# Editing a minibinder against pig PIP-1

The target was protein PIP-1 from Sus scrofa, or possibly one domain of it.

Target sequence: LECFQCQRVSASGVCESGKSFCQTQGSQQCFLRKVYEGDTVSYGHQGCSSLCVPMKFFRPNVTVDFRCCHDSPFCNKF

Starting binder, 69 residues: GVFHMRITEKNGEYFLYVLSTGGITAEEAAEMTLRTLKEMLKNPSYSPEFHEALQVMKELVEKLLEELN

In silico complex, binder last:
Amino acid sequence: LECFQCQRVSASGVCESGKSFCQTQGSQQCFLRKVYEGDTVSYGHQGCSSLCVPMKFFRPNVTVDFRCCHDSPFCNKF
Amino acid sequence: GVFHMRITEKNGEYFLYVLSTGGITAEEAAEMTLRTLKEMLKNPSYSPEFHEALQVMKELVEKLLEELN
């Protein structure tokens, strides 16, 4: 499965660095990690991962949302 | 200062909560969180599923530390 790969996605959905693609291997899926400041997405990351446990991480003023998908090519769009 | 870490699970989704006050910086709280997760990963009694969740948490915290620096 081909996924977006991006080192850093801007709040507006544009890849600012490391723009590429990755092909999942074995049990990997596409992932999307969003970092929020308050209720507003601030940046994110995209790629391929074999560690696909849906998760939210909460700290004062920052939330991280991590999810995987495997339903279609490029399903990890921002 | 106060540091508190809590993990909950609902319907296969995990939630990591970190609270810190009293002069503990965001970087220090993240480092304390990471140390706690690493110690938990040494516990052989947790289920394979919970170990995988802990590994994802550790990677998210490591990424956040990189971005704080």

The site on the target combined an exposed strand edge around K56 and F58, a hydrophobic patch (L51, V53, M55, F57, F66) and a more polar rim (R33, Y43, H45, R59). Binder strand 2 paired with that edge through backbone hydrogen bonds from Y14, L16 and V18, while helix 2 lay across the patch. All structures and effects on binding were computed, not measured in experiments.

Residues below belong to the binder unless assigned to the target.

## L68I

The L68I variant was predicted to keep the starting affinity. At this end of helix 2, leucine and isoleucine both only grazed target R59, which probably left little to gain from a different branching. The starting design was retained.

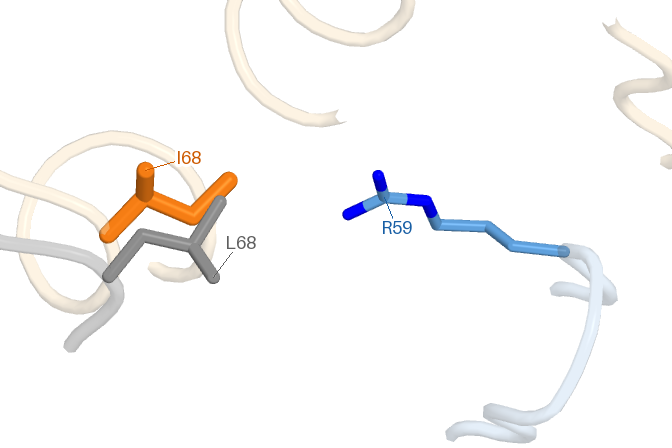
L68I beside target R59, with the old side chain gray, the new one orange and the target residue blue. The close-ups each come from a single predicted structure, whose polar contacts are dashed; some don't hold up in repeat predictions, and the text doesn't count them.

## A53M/Q55W/L68W

A53M/Q55W/L68W was expected to lower affinity sharply. On helix 2, Q55 had rested against target L51, while A53 and L68 had made only glancing contact. The candidate could not be placed reliably on the target and was dropped. Three larger side chains may have crowded the helix, but none could be blamed individually.

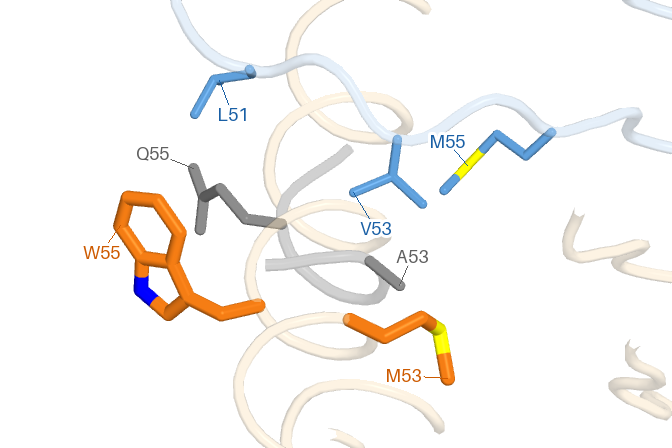
Q55W and A53M with target L51, V53 and M55.

## E49R

Between the starting design and the E49R variant, the better predicted binder was the variant, by a wide margin. E49 on helix 2 had lacked a steady partner, whereas arginine packed against target V53. Elsewhere, E67 gained a salt bridge to target R33, and K63 lost contact with target H45. Arginine's long side chain plausibly covered more of the hydrophobic patch, although these modest changes only partly explained so large a gain. E49R was carried forward.

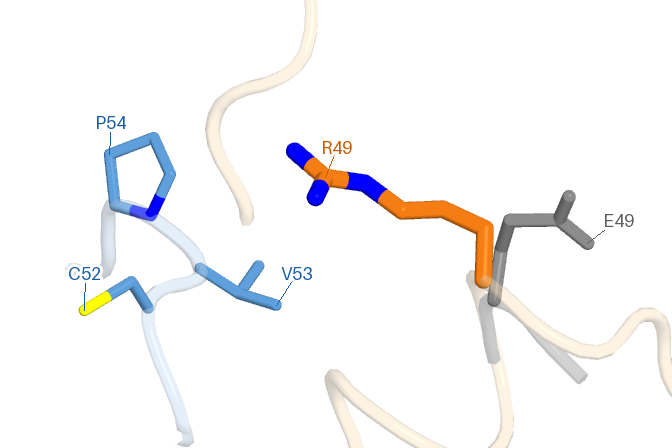
E49R with target C52, V53 and P54.

## Y14G/F15W/M57L

Y14G/F15W/M57L strongly disfavored predicted binding. On strand 2, Y14 had covered target V53 and M55, and F15 had lain against target K56 and F58. M57 had met target M55 from helix 2. No dependable complex emerged, and the edits were discarded. Glycine removes the ring and makes the backbone more flexible, so it may have loosened the strand pairing, though its effect was not isolated.

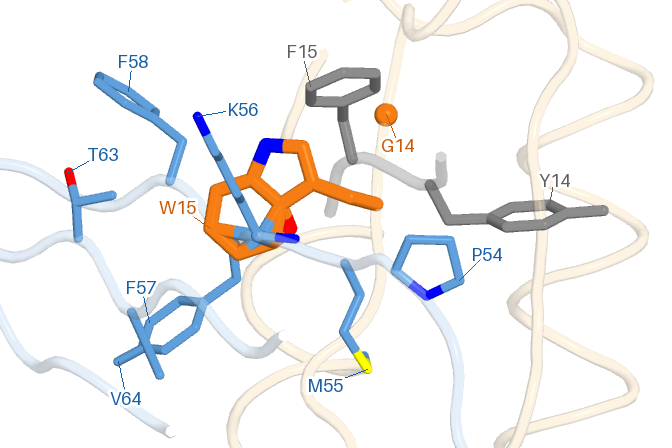
F15W and Y14G with the target segment from P54 to F58.

## A29E/A30L/K63F

With A29E/A30L/K63F included, the binder was predicted to slightly outbind the best design so far. On helix 1, where both alanines had offered little, E29 formed a salt bridge with target R59 and L30 reached target F57. On helix 2, K63 had held a positive charge near target R33. Phenylalanine removed that charge and packed against target R33, Y43 and H45. Any of these could have helped. Meanwhile, A26 lost its backbone hydrogen bond to target R59, and the salt bridge from E67 moved from target R33 to target R8. All three edits were kept.

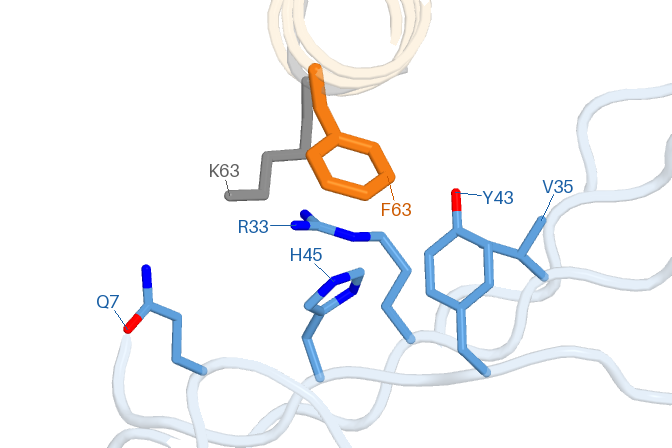
K63F with target Q7, R33, V35, Y43 and H45.

## E13T/Y14Q/E29D

Relative to the best design so far, E13T/Y14Q/E29D greatly lowered computed affinity. E13 and E29 had formed salt bridges with target R67 and R59, respectively, and Y14 had covered target V53 and M55. The new binding geometry was too uncertain to read. Shorter reach at the salt bridges or loss of the aromatic ring could have been responsible. The candidate was set aside.

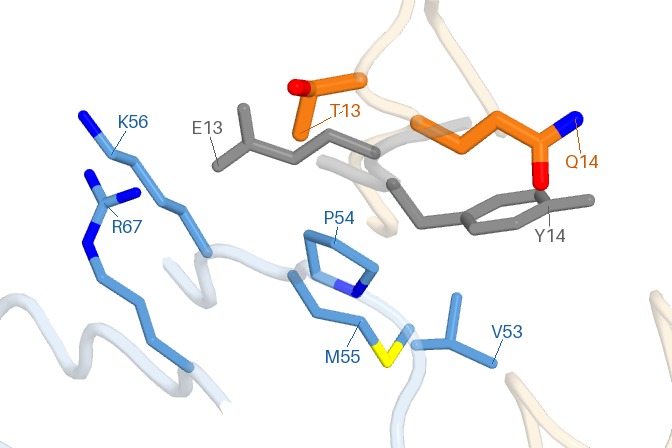
Y14Q and E13T with target V53, P54, M55, K56 and R67.

## F15W/V56W/F63H

The F15W/V56W/F63H variant suffered a large loss of predicted affinity. W15 kept the partners of F15. W56 hydrogen-bonded to the backbone of target L51 but lost valine's contact with target V53, and H63 traded broad packing for a hydrogen bond to target R33. R49 and Q55 also lost their packing, suggesting that the bulky W56 may have shifted helix 2. None of the edits was kept.

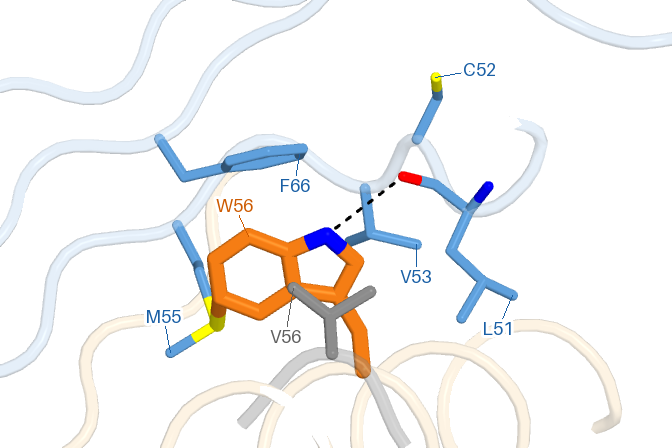
V56W with target L51, C52, V53, M55 and F66.

## R49M/M57V/L60I

R49M/M57V/L60I was expected to leave affinity essentially intact. M49 only brushed target V53, where arginine had packed. Further along helix 2, V57 and I60 both gained target F57, while position 60 gave up target R33 and F66. Gains and losses may have balanced, and the best design so far stood.

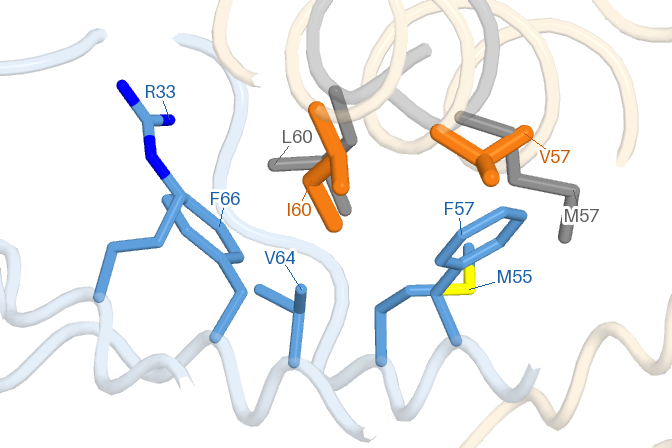
L60I and M57V with target R33, M55, F57, V64 and F66.

## E29Q/Q55K/F63D

Neither the E29Q/Q55K/F63D variant nor the best design so far was clearly the better predicted binder. Q29 replaced the salt bridge to target R59 with a hydrogen bond, and K55 still leaned on target L51. D63 exchanged aromatic packing for a salt bridge to target R33, suggesting that this rim could accept either chemistry. The edits were not adopted.

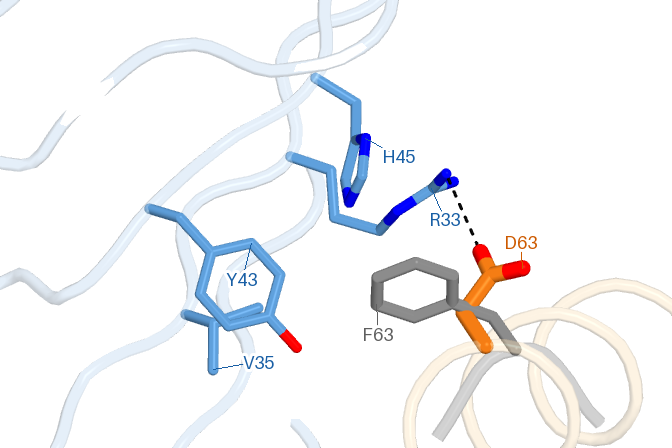
F63D with target R33, V35, Y43 and H45.

## S45K/E52M/L60T

S45K/E52M/L60T favored predicted binding. K45, in a loop, had no steady target contact, like the serine before it. On helix 2, E52 had by now only skimmed target L51 and V53, whereas methionine packed against both, a plausible match for that nonpolar loop. T60 lost leucine's contact with target F66 but kept target M55 and V64, and added a hydrogen bond to target R33. Threonine may have suited this border between patch and rim. The credit could not be divided, and all three edits were carried forward.

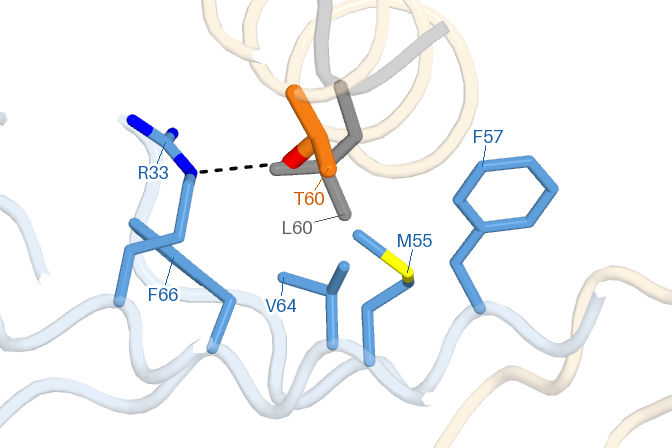
L60T with target R33, M55, F57, V64 and F66.

## F15D/V61R/E66Q

With F15D/V61R/E66Q, the binder was predicted to track the best design so far closely. On strand 2, D15 stayed against target F58 but no longer packed against target K56. On helix 2, R61 was as marginal to target F57 as valine had been, and Q66 preserved the hydrogen bond to target Q7. The ring at position 15 seemed dispensable in this combination. The candidate was not taken forward.

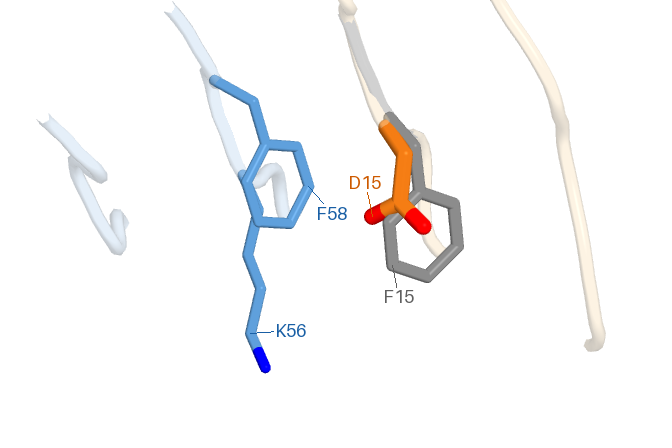
F15D with target K56 and F58.

## V56W/T60M/F63A

Compared with the best design so far, V56W/T60M/F63A lowered modelled affinity. W56 touched more of the target than valine had, including C52 and V53. However, M60 lost the hydrogen bond to target R33, and A63 gave up the packing against target Y43 and H45. Those losses, or strain from fitting tryptophan, may have outweighed the wider contact. The edits were dropped.

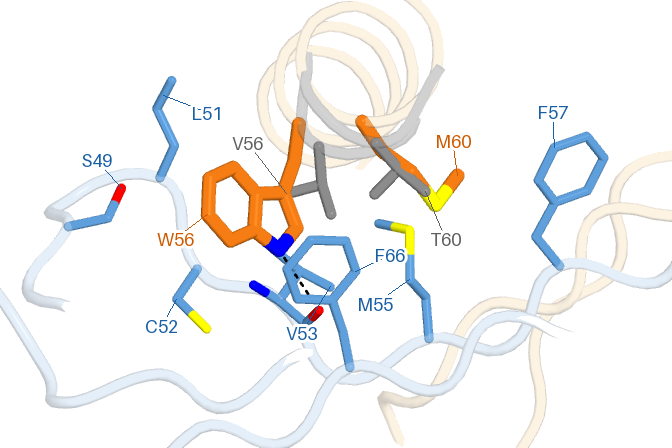
V56W and T60M with target L51, C52, V53, M55, F57 and F66.

## A26S/M52K/Q55R

The A26S/M52K/Q55R variant roughly kept its predicted affinity. On helix 1, S26 hydrogen-bonded to target R59, which alanine had scarcely reached. K52 still packed against target L51 and V53, and R55 against target L51, probably through their aliphatic stems. With no net gain, the edits were left out.

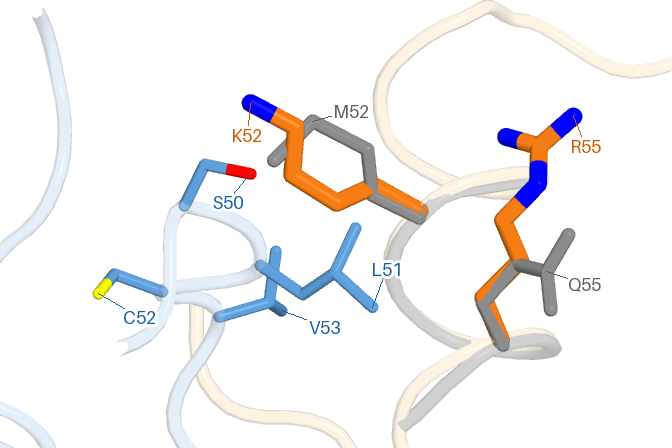
M52K and Q55R with target S50, L51, C52 and V53.

## L16M

L16M was expected to leave affinity about the same. Like leucine, methionine at this strand 2 position packed against target F57 and made backbone hydrogen bonds with target K56 and F58. Either hydrophobic side chain appeared adequate, and leucine stayed.

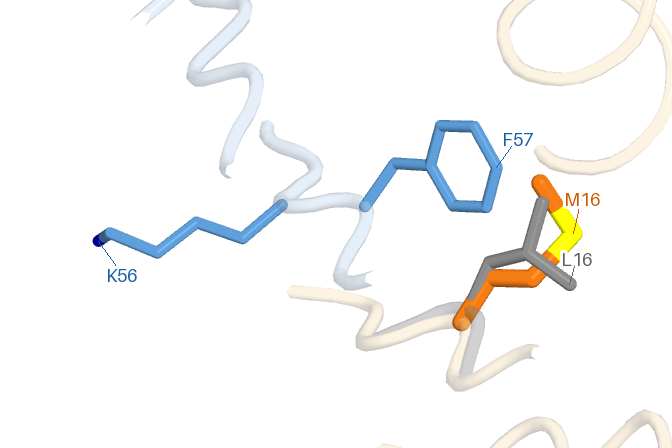
L16M with target K56 and F57.

## The final design

The best design overall carried A29E/A30L/S45K/E49R/E52M/L60T/K63F and was predicted to bind far better than the start, with a confidently modelled interface.

Final sequence: GVFHMRITEKNGEYFLYVLSTGGITAEEELEMTLRTLKEMLKNPKYSPRFHMALQVMKETVEFLLEELN

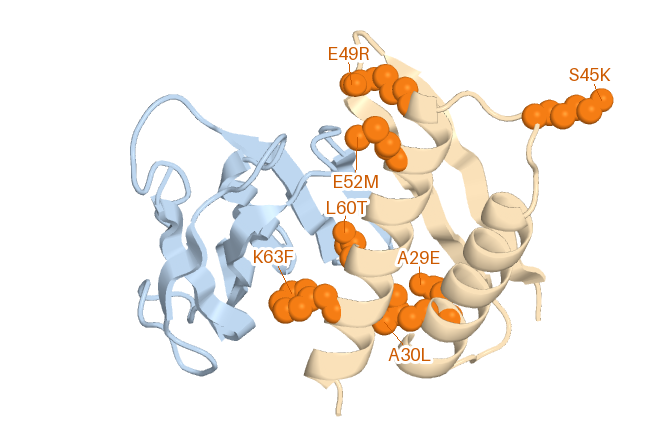
The final complex, with the target pale blue, the binder pale orange and side chains that differ from the start as orange spheres.

## What this target wants from a binder

The predictions favored a strand paired to the target through binder positions 14, 16 and 18, with tyrosine at 14 and leucine or methionine at 16. Across the hydrophobic patch, they favored a helix with compact valine at 56 and long side chains at 49, 52 and 55. Arginine in place of glutamate at 49 was the only gain traced to a single edit.

In combinations, the predictions favored methionine at 52, threonine at 60 and phenylalanine at 63, along with glutamate at 29 facing target R59 and leucine at 30 against target F57. Glutamine at 29, methionine at 49, lysine at 52 and aspartate at 63 were tolerated alongside other edits.

The changes to avoid were less certain, since each came within a group of edits. Predicted binding fell in every candidate that replaced Y14, put tryptophan at 15 or 56, or enlarged 53, 55 and 68 together.